Nanobody changes against an SCP2 domain-containing protein

The target, an SCP2 domain-containing protein from Alcaligenaceae: MIDIQESLAQLPERFNKKLYFVQHAKRLNTRFLLVSGDASYRIQILEGKVAAVQTGPFIMGEWDFCIRADEDTWQIFWSPAPPPGYHDVMALSKARRMSIQGNIYPFMSNLLYFKELLSTVRHPGATK

The starting nanobody: QVQLQESGGGVVGPGGSLRLACAFSGRISSNYILAWFRQTPGEERDFVAAIDWSGSRISYGDFVEGRFTITRDNAKNTVNLQMNFLKPEDTADYYCAAVRQDPSFGLDFYWGQGTQVTVSS

Computed backbone of the complex, before any changes:
Amino acid sequence: MIDIQESLAQLPERFNKKLYFVQHAKRLNTRFLLVSGDASYRIQILEGKVAAVQTGPFIMGEWDFCIRADEDTWQIFWSPAPPPGYHDVMALSKARRMSIQGNIYPFMSNLLYFKELLSTVRHPGATK
Amino acid sequence: QVQLQESGGGVVGPGGSLRLACAFSGRISSNYILAWFRQTPGEERDFVAAIDWSGSRISYGDFVEGRFTITRDNAKNTVNLQMNFLKPEDTADYYCAAVRQDPSFGLDFYWGQGTQVTVSS
Repeated sequence: MIDIQESLAQLPERFNKKLYFVQHAKRLNTRFLLVSGDASYRIQILEGKVAAVQTGPFIMGEWDFCIRADEDTWQIFWSPAPPPGYHDVMALSKARRMSIQGNIYPFMSNLLYFKELLSTVRHPGATK
Repeated sequence: QVQLQESGGGVVGPGGSLRLACAFSGRISSNYILAWFRQTPGEERDFVAAIDWSGSRISYGDFVEGRFTITRDNAKNTVNLQMNFLKPEDTADYYCAAVRQDPSFGLDFYWGQGTQVTVSS
């Protein structure tokens, strides 16, 4: 089990040094929610970098989209070797274990970026 | 249920052009986005282009750099990708997708079988 809040708080340090992804997303500016059961986290991306990670609850709807699942789903997704179907947000969405709601254009247009961002919550060198 | 069939792939020299077409069957409504993705062996699918039902919201992957144009013809149930100034790095399997955004369930992707584009020197 990982500490989701602590792991997400490390994203600016751990993800922003992945220069290939940052440089290929210079036009990406968005806020999204990551929802784990009753907990929510707002992640702000400015010019391809994680600029802020804030812990909810949030009263105002100031985000473009949300990625929602229960905590058990996120814990399996972030485990070092997720079973088939749990390492891929699209597979989880198709199985109704995860939902992606709101203005999906930032997510869809930058699918590989968000897959790498989310995978960065795993320990460095996680196998998938 | 939506079914998709790509066509128009082939072999072309650098700087050449290809036009991909995707015919879809089944009912497409305003909550569907039509898109193109591409995939090289051993990699995940990467976003190329998307167009919504109205044709007014269009998005391209950064690598496109103005070289590709997505269009849709609702009367013919097709979505097309005009690819100009092709480079060897554009070599990939190109997949058409219908992306349904369901308010209750989020995103579903319905994929075609793919069409190969090869840009060789």

The site is largely helical, with nonpolar target residues Met90, Ile104, Tyr105, Phe107 and Met108, a strand at Ser99 to Gln101, and positive Lys94, Arg96 and Lys115. Numbering is sequential along each chain, not by an antibody scheme. All structures and binding changes here are computed, and none is confirmed by measurement.

Every change is in the nanobody. Each mutant is compared with the template, the best design so far.

1. Q: What follows from Ile33 to Ala, Arg57 to Asn and Phe105 to Ile? A: The mutant ranks far lower, with no reliable pose. In the template, Ile33 (CDR1) rests on target Ile104, Tyr105 and Met108, Arg57 (CDR2) on target Tyr105, and Phe105 (CDR3) on target Arg96. Shrinking all three may remove too much packing.

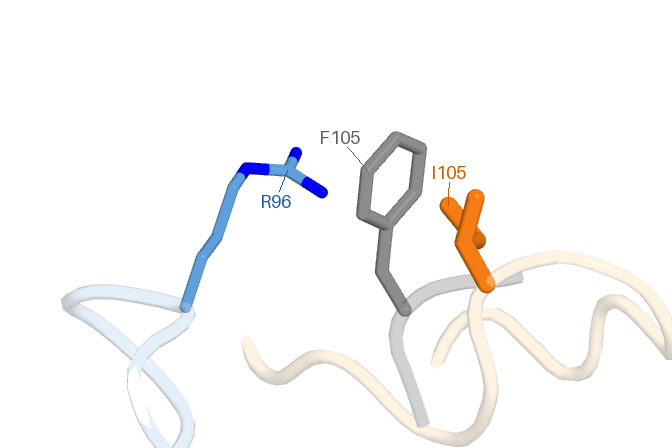
Phe105 to Ile beside target Arg96, with the old side chain gray, the new orange and target residues blue. The close-ups each come from a single predicted structure, whose polar contacts are dashed; the description keeps to bonds found in a majority of the models.

2. Q: How do Asp52 to Arg and Gly106 to Arg fare? A: They are predicted to be severely damaging, and no dependable complex emerges. Asp52 (CDR2) only grazes target Tyr105, and Gly106 (CDR3) the target strand. Long, positive side chains may crowd these spots.

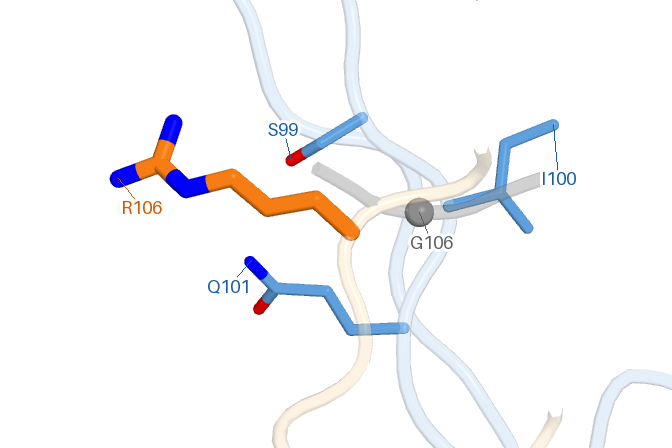
Gly106 to Arg with target Ser99, Ile100 and Gln101.

3. Q: What about Val99 to Ala and Pro103 to Ala in CDR3? A: The pair is computed to be strongly unfavorable, leaving the binding geometry uncertain. Val99 packs against target Met108, and Pro103 makes a backbone hydrogen bond to target Gln101. Alanines might weaken that packing and loosen the loop.

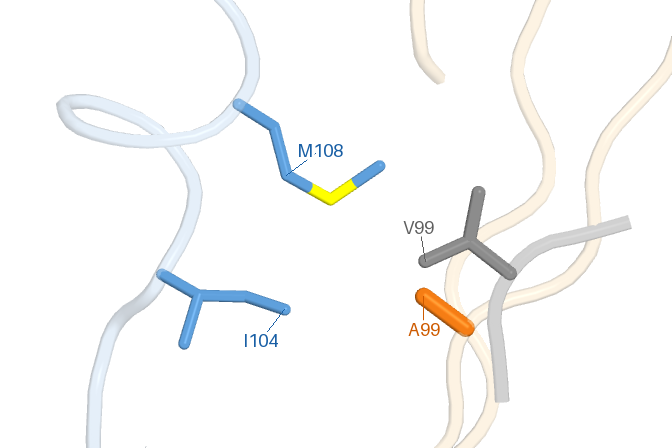
Val99 to Ala with target Ile104 and Met108.

4. Q: What do Ile33 to Gly and Arg57 to Lys do? A: They are expected to reduce affinity sharply, and the nanobody cannot be placed with confidence. Glycine has no side chain to cover the target helix. Lysine keeps the charge but lacks arginine's flat tip, which may help with packing on target Tyr105 and hydrogen bonding to target Asn103.

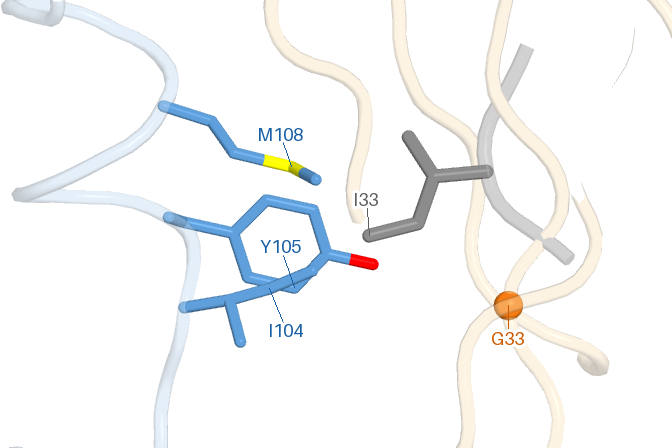
Ile33 to Gly with target Ile104, Tyr105 and Met108.

5. Q: How does a mutant with Ile51 to Phe, Gly106 to Val and Phe109 to Leu compare? A: It ranks far lower and lacks a trustworthy pose. Ile51 (CDR2) hardly reaches the target, while Phe109 (CDR3) lies against target Met90. Leucine may cover that methionine less well, or valine may strain the loop.

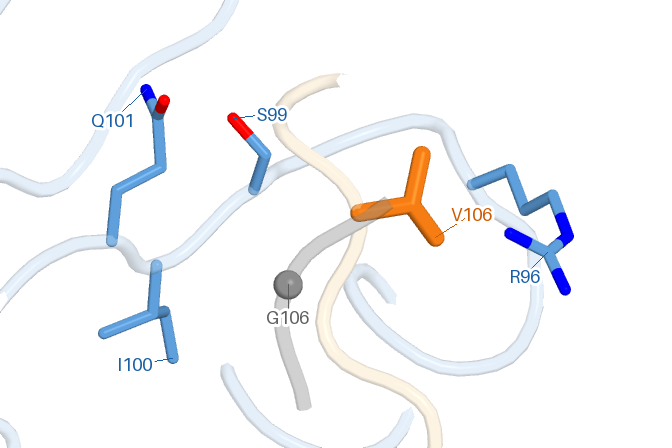
Gly106 to Val with target Arg96 and Ser99 to Gln101.

6. Q: What comes of Ile51 to Leu, Arg57 to Thr and Gly106 to Ser? A: They are predicted to diminish binding greatly, again without a reliable pose. Threonine may fall short of target Tyr105. The loop may also need glycine's flexibility beside the target strand, though Gly106 is never changed alone.

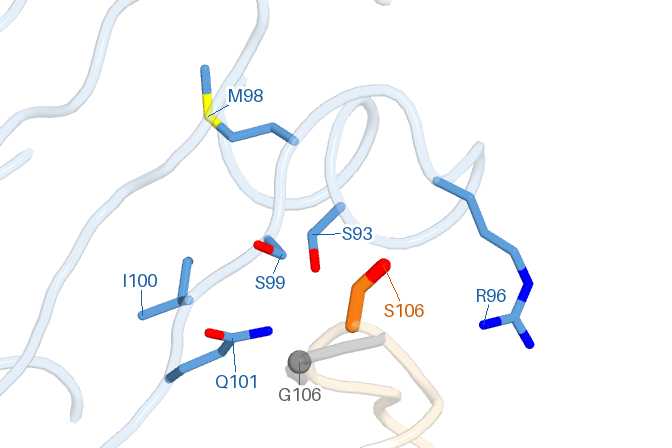
Gly106 to Ser with target Ser93, Arg96 and Met98 to Gln101.

7. Q: What is the effect of Ile33 to Thr and Leu107 to Met? A: The pair is computed to be favorable and becomes the template. Thr33 keeps isoleucine's packing partners. Met107 (CDR3) retains leucine's contacts with target Ile100, Ile104 and Phe107 and its backbone hydrogen bond to target Ser93, and adds a backbone-to-backbone bond with target Ile100. Flexible methionine may seat the loop better, though the two changes are not separated.

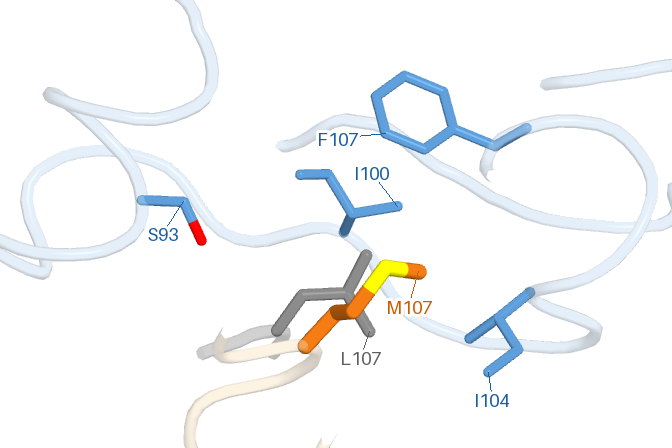
Leu107 to Met with target Ser93, Ile100, Ile104 and Phe107.

8. Q: Where do Arg57 to Ser and Asp108 to Gly leave the design? A: It ranks far lower, with no credible pose. Serine is probably too short to match arginine's packing on target Tyr105. Glycine cannot keep the salt bridge from Asp108 (CDR3) to target Arg96, and may loosen the loop.

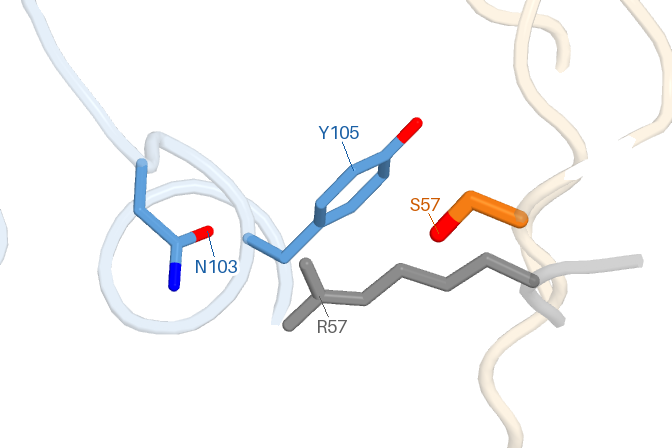
Arg57 to Ser with target Asn103 and Tyr105.

9. Q: What happens with Gln101 to Asn and Ser104 to Thr in CDR3? A: They are expected to enhance affinity, and both are carried forward. The old residues only brush the target in the template. Asn101 hydrogen bonds to the backbone of target Gly102 and packs on target Ile104, while Thr104 makes a backbone hydrogen bond to target Gln101, suggesting a closer fit along the strand. Nanobody Asp108 also gains a salt bridge to target Lys94.

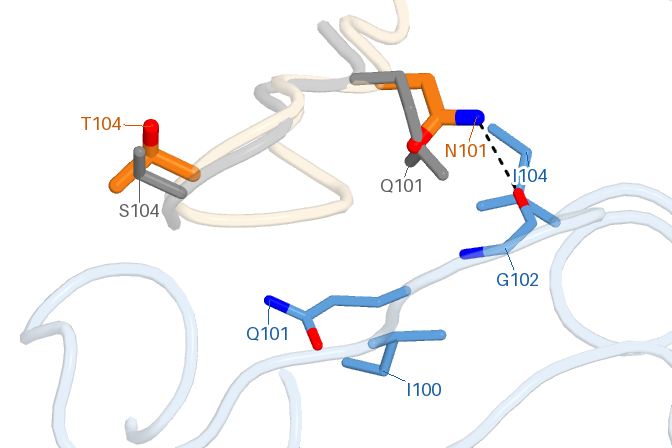
Gln101 to Asn and Ser104 to Thr with target Ile100, Gln101, Gly102 and Ile104.

10. Q: How do Ala50 to Trp and Ile51 to Gly in CDR2 perform? A: They are predicted to be tolerated, ranking about level, and the template stays. Trp50 keeps alanine's contact with target Met108, adds target Tyr105 and hydrogen bonds to target Ser109. Gly51 makes no lasting contact. Nanobody Phe47 loses target Met108 and Ser59 loses target Tyr105, so gains and losses may cancel.

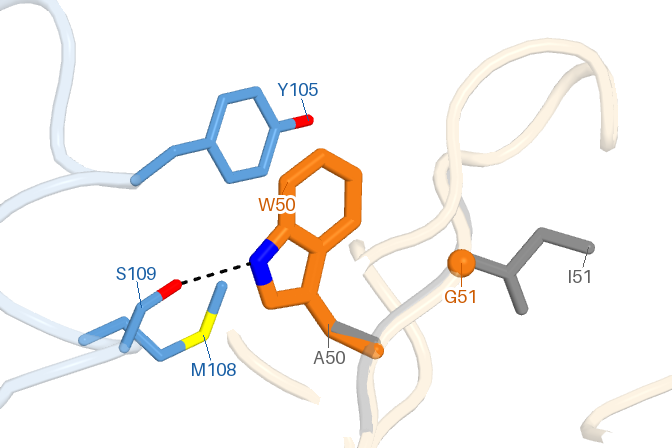
Ala50 to Trp and Ile51 to Gly with target Tyr105, Met108 and Ser109.

11. Q: What results from Asn101 to Gln and Met107 to Ile? A: The mutant is computed to be unfavorable. Both residues keep their hydrogen bonds, but Gln101 no longer packs on target Ile104, and the shorter Ile107 misses target Met90. The salt bridge to target Lys94 also goes. Poorer packing is a plausible cause.

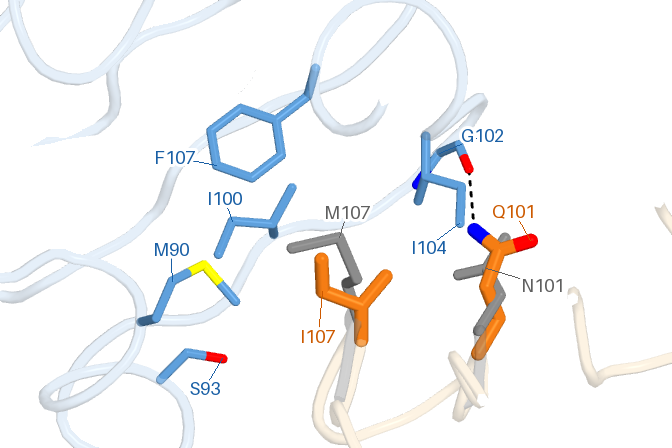
Met107 to Ile and Asn101 to Gln with target Met90, Ser93, Ile100, Gly102, Ile104 and Phe107.

12. Q: What about Ser59 to His and Met107 to Tyr? A: This mutant ranks lower. His59 (CDR2) packs on target Tyr105 as serine does. Tyr107 gains target Gln101 and a hydrogen bond to the backbone of target Gly102, but gives up target Met90 and Phe107. A rigid ring may suit this nonpolar pocket less well.

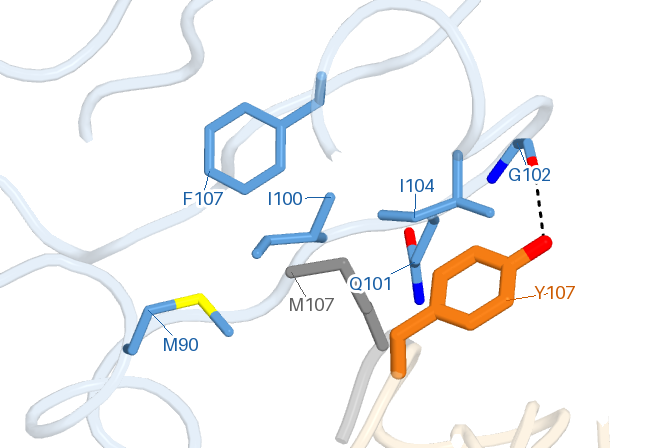
Met107 to Tyr with target Met90, Ile100 to Gly102, Ile104 and Phe107.

13. Q: How do Thr104 to Gly and Phe105 to Trp fare? A: They are predicted to diminish binding. The backbone bond to target Gln101 and the packing on target Arg96 both persist, so these contacts do not explain the result. A looser loop or the lost salt bridge to target Lys94 might contribute.

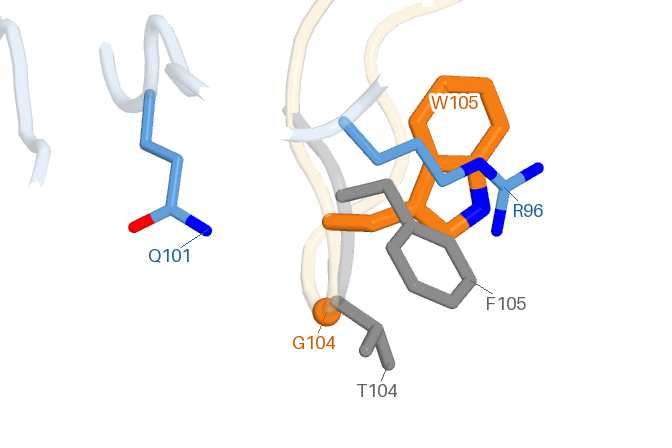
Phe105 to Trp and Thr104 to Gly with target Arg96 and Gln101.

14. Q: What follows from Thr33 to Ile, Arg57 to Tyr and Arg100 to Leu? A: The mutant ranks about the same, so the template stays. Ile33 adds packing on target Ile104, and Leu100 (CDR3) removes a positive charge near target Arg96. Tyr57 still packs on target Tyr105 but loses arginine's hydrogen bonds to it and to target Asn103, perhaps offsetting those gains.

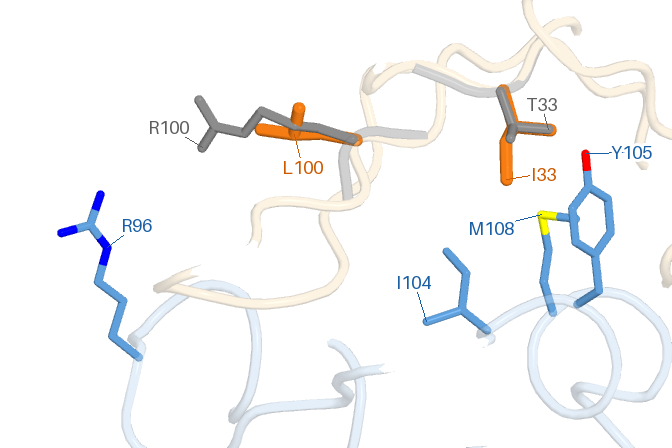
Thr33 to Ile and Arg100 to Leu with target Arg96, Ile104, Tyr105 and Met108.

15. Q: What comes of Thr33 to Ile, Arg100 to Leu and Asp108 to Gln? A: The set is predicted to be advantageous and becomes the template. Ile33 again reaches target Ile104, and Leu100 makes no stable contact. Gln108 merely skims target Ser93 and Lys94, giving up the salt bridge. Added packing and relief of repulsion may outweigh that loss, but no change is isolated.

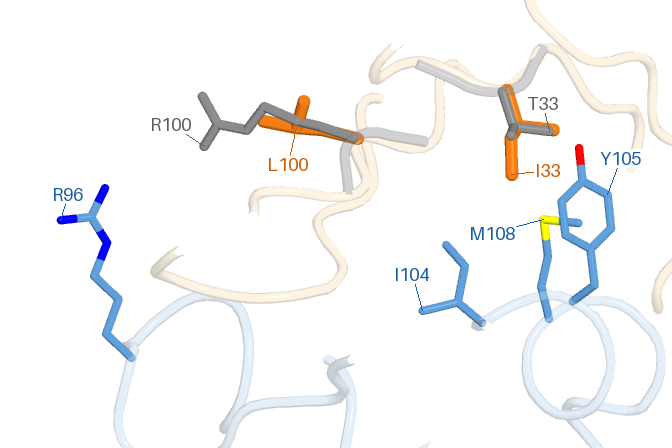
Thr33 to Ile and Arg100 to Leu with target Arg96, Ile104, Tyr105 and Met108.

16. Q: What do Asp52 to Leu and Phe105 to Asp do? A: They are expected to reduce affinity greatly. Leu52, like aspartate, scarcely meets target Tyr105. Asp105 stays against target Arg96 and adds a salt bridge, so the contacts do not explain the drop. Losing the aromatic ring may cost more than the charge pair supplies.

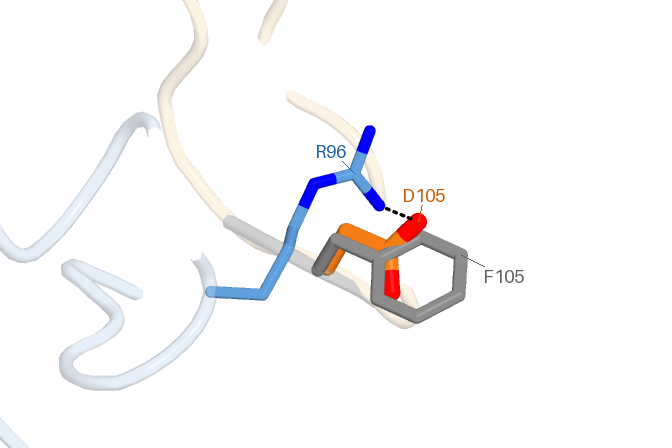
Phe105 to Asp with target Arg96.

The best design is mutant 15, which ranks far higher than the start and has a confidently predicted interface. It carries Arg100 to Leu, Gln101 to Asn, Ser104 to Thr, Leu107 to Met and Asp108 to Gln, with Ile33 restored.

Its sequence: QVQLQESGGGVVGPGGSLRLACAFSGRISSNYILAWFRQTPGEERDFVAAIDWSGSRISYGDFVEGRFTITRDNAKNTVNLQMNFLKPEDTADYYCAAVLNDPTFGMQFYWGQGTQVTVSS

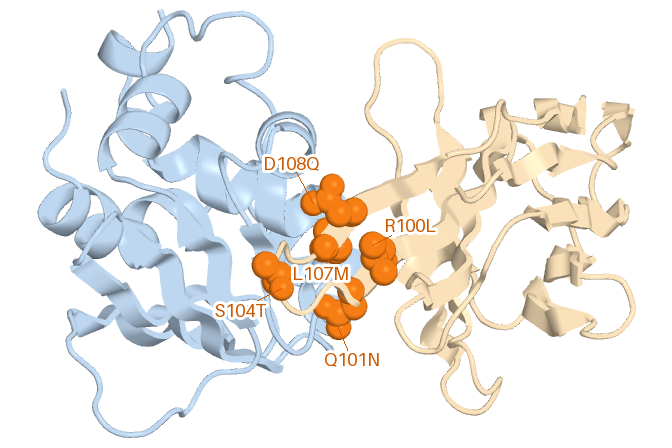
The final complex, with the target pale blue, the nanobody pale orange and side chains that differ from the start as orange spheres.

What does this target want from a binder? The predictions favor covering its nonpolar helical surface. On the nanobody, that means flexible Met107 among target Met90, Ile100, Ile104 and Phe107, a branched Ile or Thr at 33, Val99 on target Met108 and Phe109 on target Met90. Framework Phe37, Asp46 and Phe47 extend the contact, and Glu44 pairs with target Lys115.

The predictions also favor nanobody Asn101 and Thr104 for hydrogen bonds at the strand's end, Gly106 beside it, Arg or Tyr at 57 against target Tyr105, and Phe105 with an uncharged position 100 near target Arg96. They weigh against Ala or Gly at 33, short side chains at 57, replacing Gly106, Ile or Tyr at 107, and trading Phe105 for a salt bridge. Because every mutant combines changes, these single-position preferences remain inferences.